Designing a minibinder against a protein from an uncultured bacterium

An arginine sits on one of the target's strands, with aromatic rings and glutamates close by. The target is a protein, or possibly one domain of it, from an uncultured bacterium in the Metasoil_fosmids_resub genome assembly.

Target sequence: MDIVPFEGIGELRLGDPVSTIRSKLGEAGKERYYPQVCMHQIWFASRGILCAFNPDHQLIWLTVQCAGNDLHLNNQKISWETLPGIVSGMNSRYVVGWDSTGTTTLFALSLGLEFNSKSSDPFSLSSVRAFDRKGWAKETEHPDLMVSQFGTQID

Starting sequence of the 89-residue binder: MTKIEQIKELASKVTLEPESYQILIKIKEILKEIDESELSEEEKKEFAKVKFLLRQIYYNIRDDYTFNGGSESLEELNDAAVDVYAEVL

All structures and binding effects here come from computation, and none has been tested experimentally. Each candidate adds one mutation to the best design so far, and only improvements are carried forward.

1. R55, on the binder's third helix, rests against the target's E139 and forms a salt bridge with it. Would R55→N be expected to loosen the binder's grip? Yes, the predicted grip loosens. Asparagine hardly reaches E139, and being shorter and neutral, it probably cannot replace the charge pair.

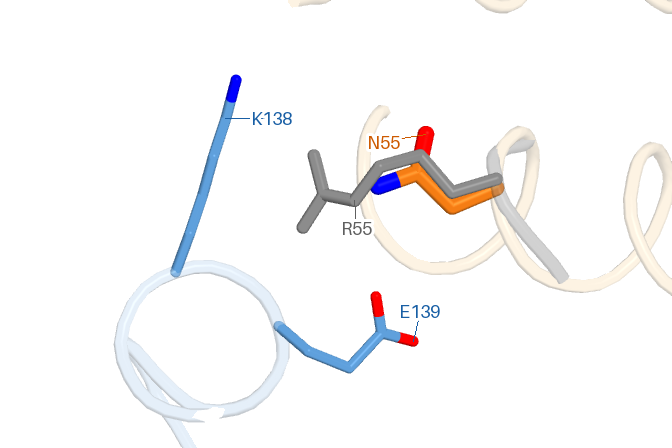
R55→N beside the target's K138 and E139, with the old side chain gray, the new one orange and target residues blue. Only one of the repeated predictions is pictured each time, with dashes for its possible hydrogen bonds; a bond that most other predictions lack is treated as absent in the text.

2. The binder's Y59, also on helix 3, lies against the target's R129, F131 and E139 and hydrogen-bonds to E139. What is the predicted effect of Y59→F on binding? None. Phenylalanine loses E139 but keeps R129 and F131 and meets the target's W61, so ring contacts seem to make up for the missing hydroxyl.

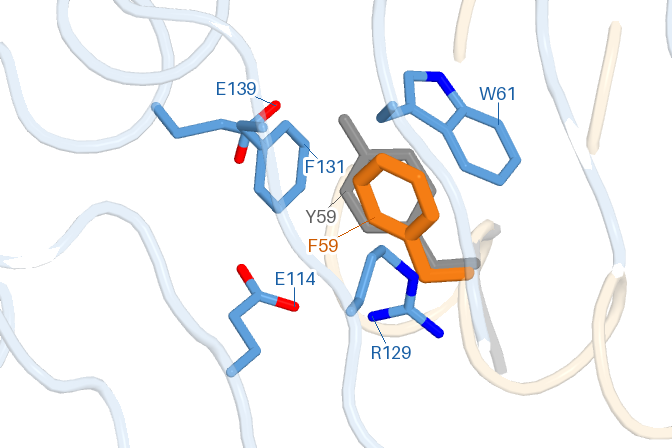
Y59→F among the target's W61, E114, R129, F131 and E139.

3. V14, in a binder loop, makes a backbone hydrogen bond to the target's S100. Is the V14→M candidate predicted to be a poorer binder than the best design so far? Yes, a poorer one. The backbone bond survives, while the binder's N60 loses its packing against the target's T101. The contacts offer no clear explanation.

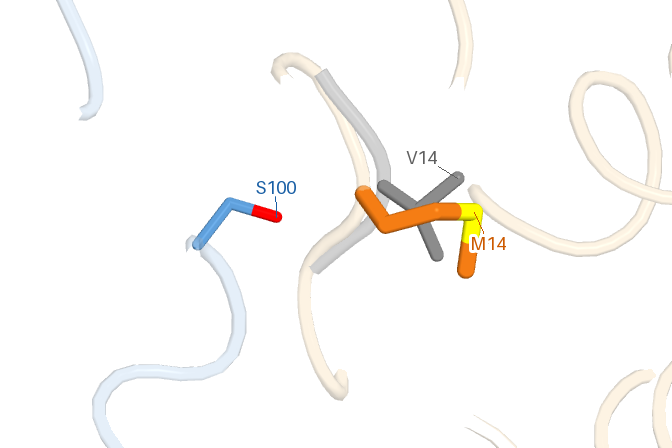
V14→M near the target's S100.

4. On the binder's fourth helix, V82 touches the target's Y34 and Q36. Would V82→I weaken the modeled hold? No, the hold tightens, and the mutation is kept. Isoleucine stays against Y34 and trades Q36 for the target's V37. Its extra carbon probably makes a better fit with these two hydrophobic side chains.

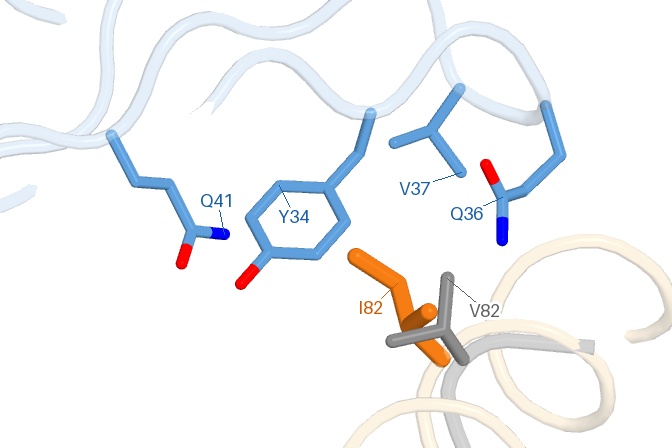
V82→I with the target's Y34, Q36, V37 and Q41.

5. The binder's Y59 now contacts the target's W61, R129, F131 and E139, still hydrogen-bonding to E139. What verdict describes the computed effect of Y59→R? Improvement, so the arginine joins I82 in the design. It forms salt bridges with the target's E114 and E139, lies along R129 and F131, and makes a backbone hydrogen bond with R129. Its reach and the two glutamates may offset the cost of placing a positive charge near R129.

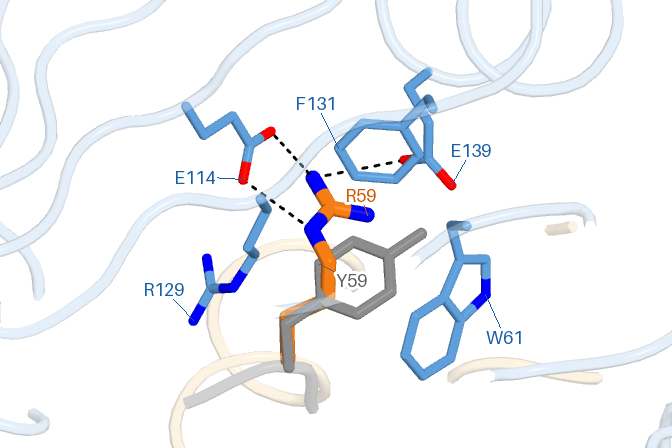
Y59→R among the target's W61, E114, R129, F131 and E139.

6. N78, on binder helix 4, hydrogen-bonds to the target's Y34. Does N78→T give a poorer binder in the prediction? Yes, a far poorer one. Threonine only grazes the target's R32 and Y34, and the binder's R59 loses its backbone bond with R129 and its contact with F131. The short, branched side chain probably cannot make the bond to Y34, which may help seat the whole binder.

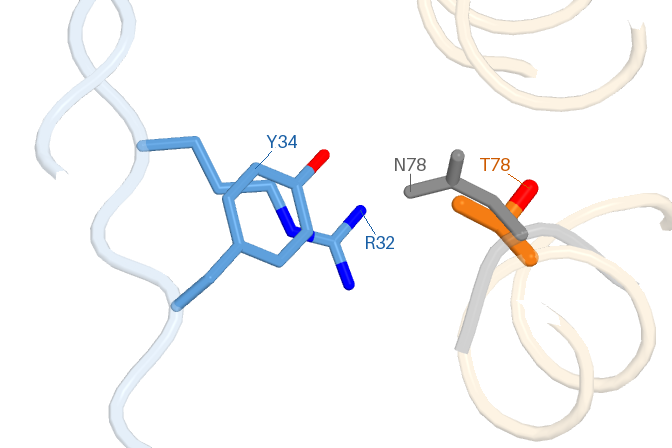
N78→T beside the target's R32 and Y34.

7. From helix 3, the binder's N60 hydrogen-bonds to the target's D99, T101 and R129 and nestles against T101 and T103. Would N60→D cost the binder some of its predicted grip? Yes, a great deal. Aspartate still touches both threonines, but of those hydrogen bonds only the one to T101 remains. Replacing a hydrogen-bond donor with a negative charge beside D99 likely turns attraction into repulsion.

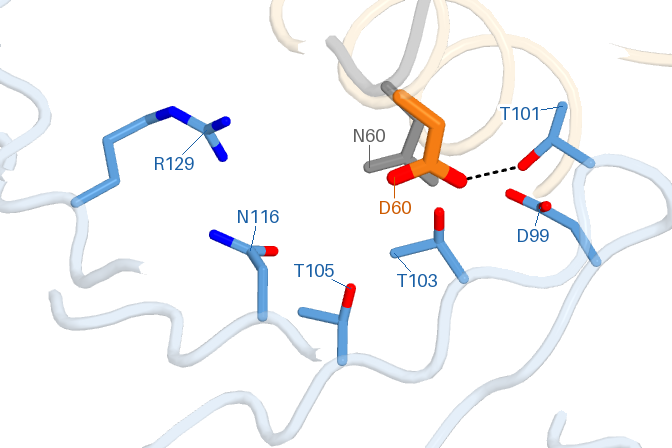
N60→D with the target's D99, T101, T103, T105, N116 and R129.

8. The binder's R59 pairs with the target's E114 and E139 and lies along R129 and F131. What is R59→T expected to do to binding? Decline. Threonine scarcely meets E114 or R129, and the neighboring binder residue N60 loses its hydrogen bond to R129. The side chain is probably too short to cover this part of the site.

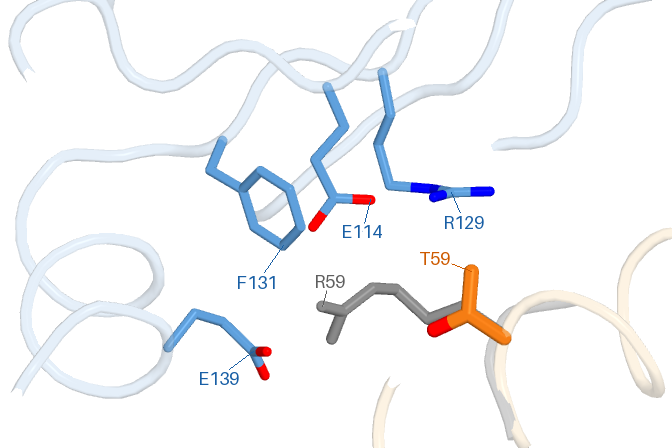
R59→T facing the target's E114, R129, F131 and E139.

9. L16, in a binder loop, leans on the target's T101. Is the L16→T candidate modeled as a weaker binder than the best design so far? No, it is about equivalent, and leucine stays. Threonine touches T101 too, which suggests that this contact does not need a large hydrophobic side chain.

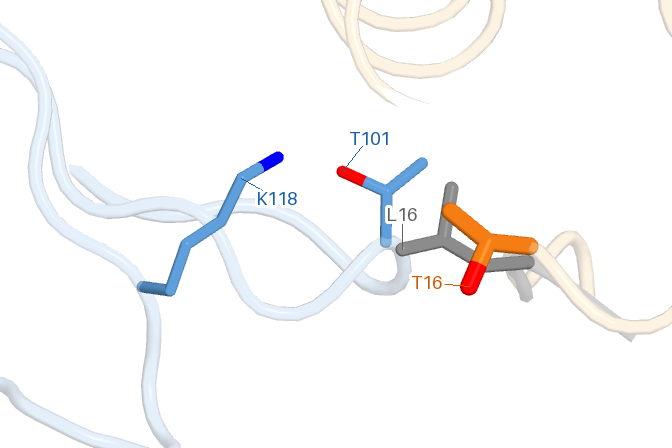
L16→T near the target's T101 and K118.

10. D63, on binder helix 3, forms a salt bridge with the target's R129. If D63→N were made, would the predicted grip slacken? Yes, severely. Asparagine merely brushes the target's T63, N116 and S127, and the binder's R59 loses its backbone bond with R129. Since the two side chains are nearly the same size, the missing charge is the likely cause, especially with the binder's R59 and R62 both close to R129.

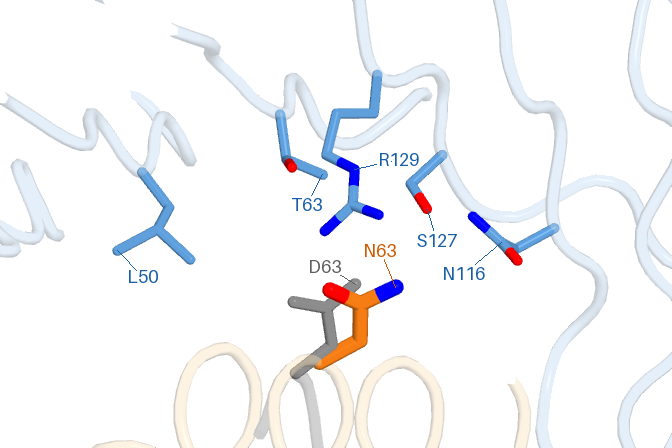
D63→N with the target's L50, T63, N116, S127 and R129.

11. The binder's L53, on helix 3, sits against the target's Q149. Which word sums up the modeled effect of L53→H? Decline. Histidine leaves Q149 and has only a glancing contact with the target's D99, while the binder's I57 loses its own contact with D99. A rigid, polar ring may fit here less comfortably than leucine.

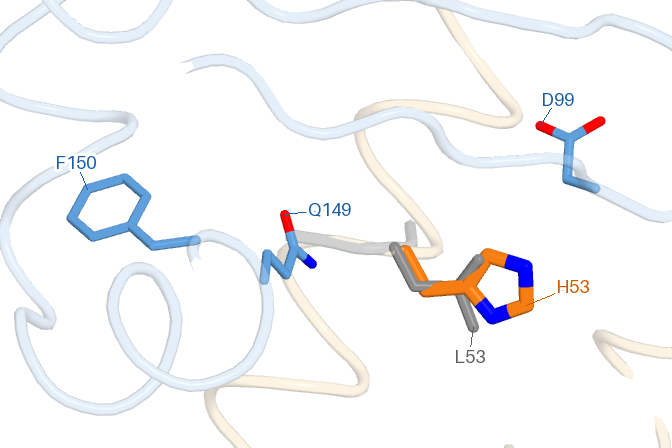
L53→H near the target's D99, Q149 and F150.

12. R62, on binder helix 3, lies against the target's L50 and W61 and hydrogen-bonds to its T63, close to the like-charged R129. Is R62→K expected to make a poorer binder? Yes, poorer. Lysine keeps L50 but turns from W61 and T63 to hydrogen-bond with the target's Y34 and Q41, and the binder's N60 loses its bonds to T101 and R129. The charge is unchanged, so arginine's flat, hydrogen-bonding tip is probably what suits this spot.

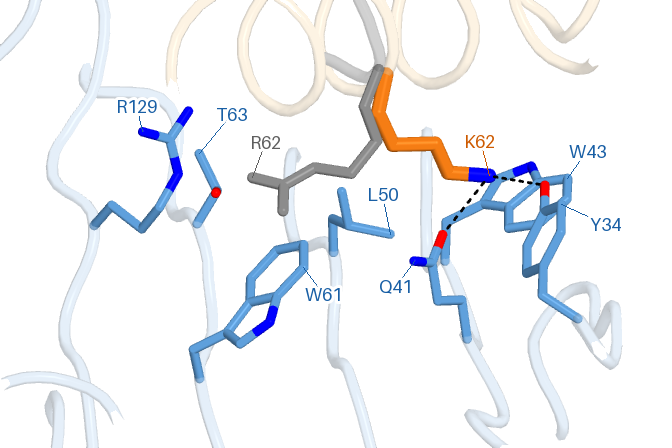
R62→K among the target's Y34, Q41, W43, L50, W61, T63 and R129.

13. Besides pairing with the target's E139, the binder's R55 now hydrogen-bonds to the backbone of the target's K138. Would R55→D loosen the computed hold? Yes, greatly. Aspartate makes neither interaction and puts a negative charge near E139. Repulsion added to the lost salt bridge could explain why the drop is steeper than with asparagine.

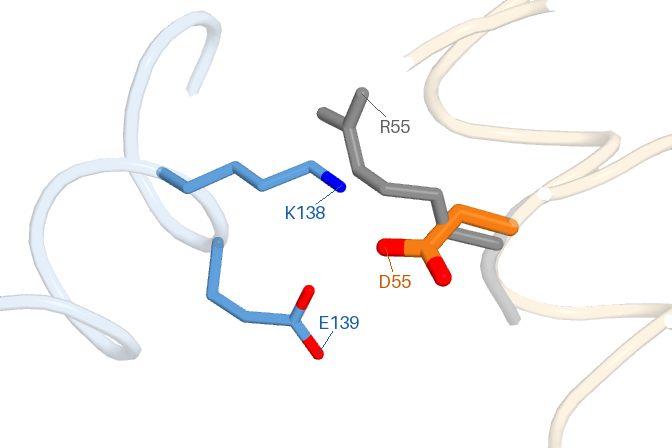
R55→D beside the target's K138 and E139.

14. T66, toward the end of binder helix 3, touches the target's W43 and L50. What does the prediction give for T66→W? Improvement, and the mutation is carried forward. Tryptophan keeps both contacts and spreads over the target's K30, R32 and Q41, adding a hydrogen bond to Q41 and a backbone hydrogen bond with W43. The large ring probably covers strand surface that threonine leaves exposed.

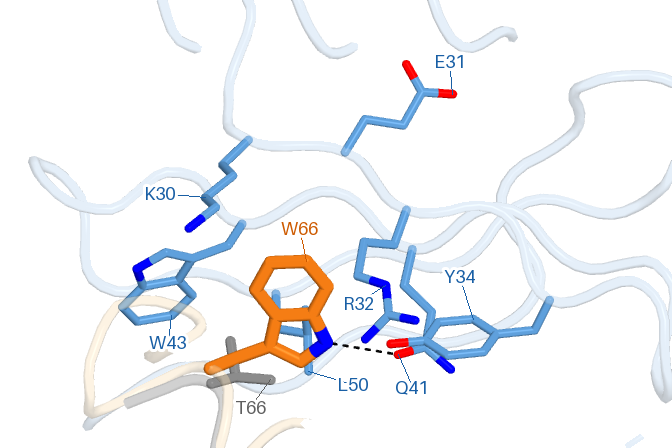
T66→W with the target's K30, E31, R32, Y34, Q41, W43 and L50.

15. A11, on the binder's first helix, makes a backbone hydrogen bond to the target's S100. Is the A11→M candidate a poorer predicted binder than the best design so far? No, the two are comparable, and alanine remains. Methionine keeps the same bond and adds no contact, as might be expected where the backbone does the work.

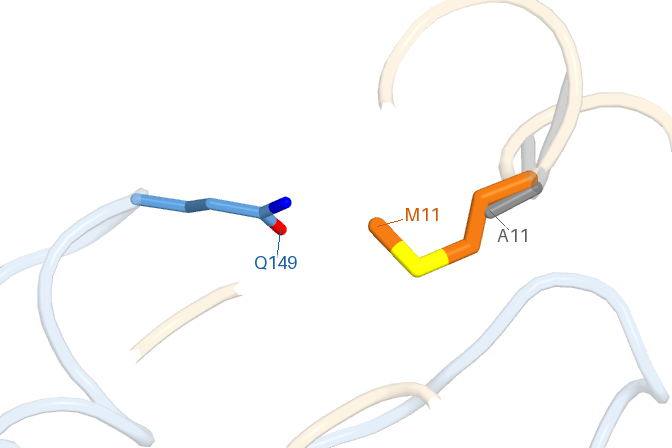
A11→M with the target's Q149.

16. F52, on binder helix 3, rests on the target's F107 and M146. Would F52→M be expected to relax the grip? No, the predicted grip stays much the same, so phenylalanine is retained. Methionine holds on to M146 and exchanges F107 for the target's L145. This patch appears to accept a flexible hydrophobic chain as readily as a ring.

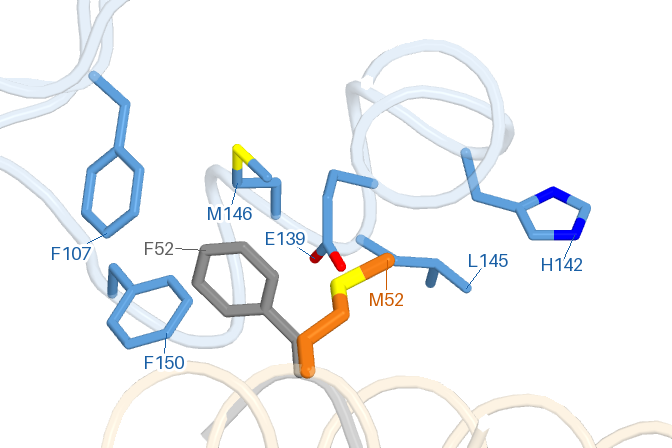
F52→M among the target's F107, E139, H142, L145, M146 and F150.

17. D79, on binder helix 4, forms a salt bridge with the target's R32. What is the modeled consequence of D79→N? None, and the design is unchanged. Asparagine gives up the bridge and just skims the target's Y34 and Q36. That bridge comes and goes among earlier candidates, so it may contribute little.

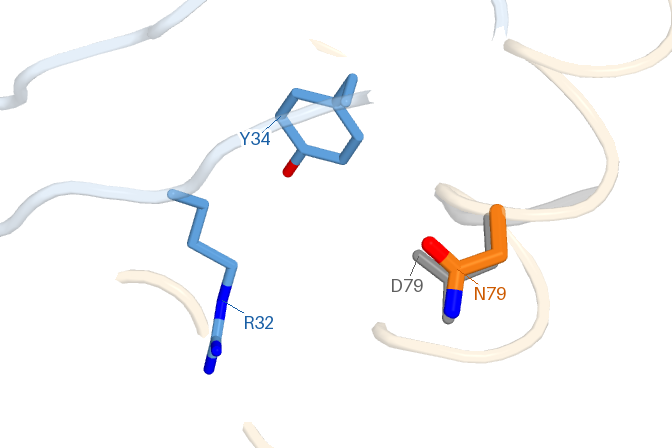
D79→N near the target's R32 and Y34.

18. The binder's R59 still bridges to the target's E114 and E139 and lies against R129 and F131. Is R59→Q predicted to bind more poorly than the best design so far? No, about equally, and arginine stays. Glutamine loses both salt bridges but still rests on R129, which threonine hardly reaches. The bridges are therefore apparently dispensable, at least with the binder's W66 present, perhaps because the repulsion from R129 disappears along with them.

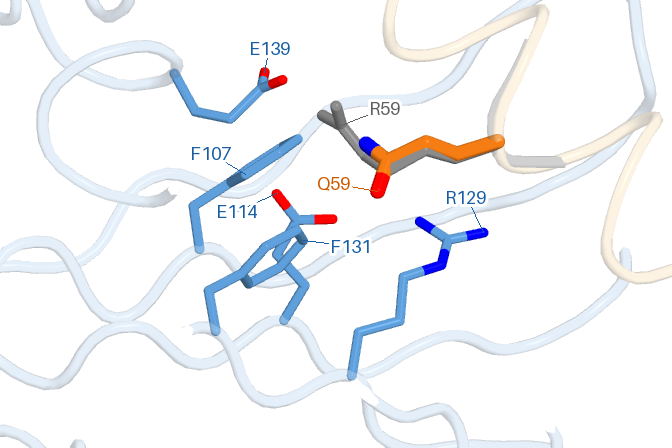
R59→Q with the target's F107, E114, R129, F131 and E139.

The best design overall is candidate 14, which carries Y59→R/T66→W/V82→I. It is predicted to bind far better than the starting design, and its interface is modeled with confidence.

Final sequence: MTKIEQIKELASKVTLEPESYQILIKIKEILKEIDESELSEEEKKEFAKVKFLLRQIYRNIRDDYWFNGGSESLEELNDAAIDVYAEVL

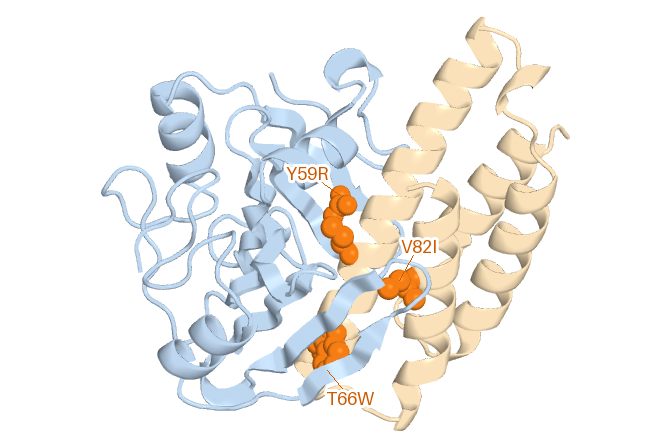
The whole final complex, with the target pale blue, the binder pale orange and the side chains that differ from the start as orange spheres.

The predictions favor a binder whose third helix matches the target's charges and hydrogen bonds. They call for aspartate at binder position 63 against the target's R129, arginine at 55 against E139, a neutral amide at 60 beside D99, and arginine at 62 against L50 and W61. Position 59 does well with a side chain long enough to lie along R129: arginine improves on tyrosine, and glutamine is comparable in the final design. On helix 4, asparagine is favored at 78 for its bond to the target's Y34.

Added bulk is favored at binder position 66, where tryptophan covers the strands around the target's W43, and at 82, where isoleucine meets Y34 and V37. Positions 11, 16, 52 and 79 each tolerate the one substitution tried.

The largest predicted losses come from a negative charge at binder position 55 or 60, a neutralized 63, and threonine at 78. The predictions also argue against methionine at 14, histidine at 53, asparagine at 55, threonine at 59 and lysine at 62.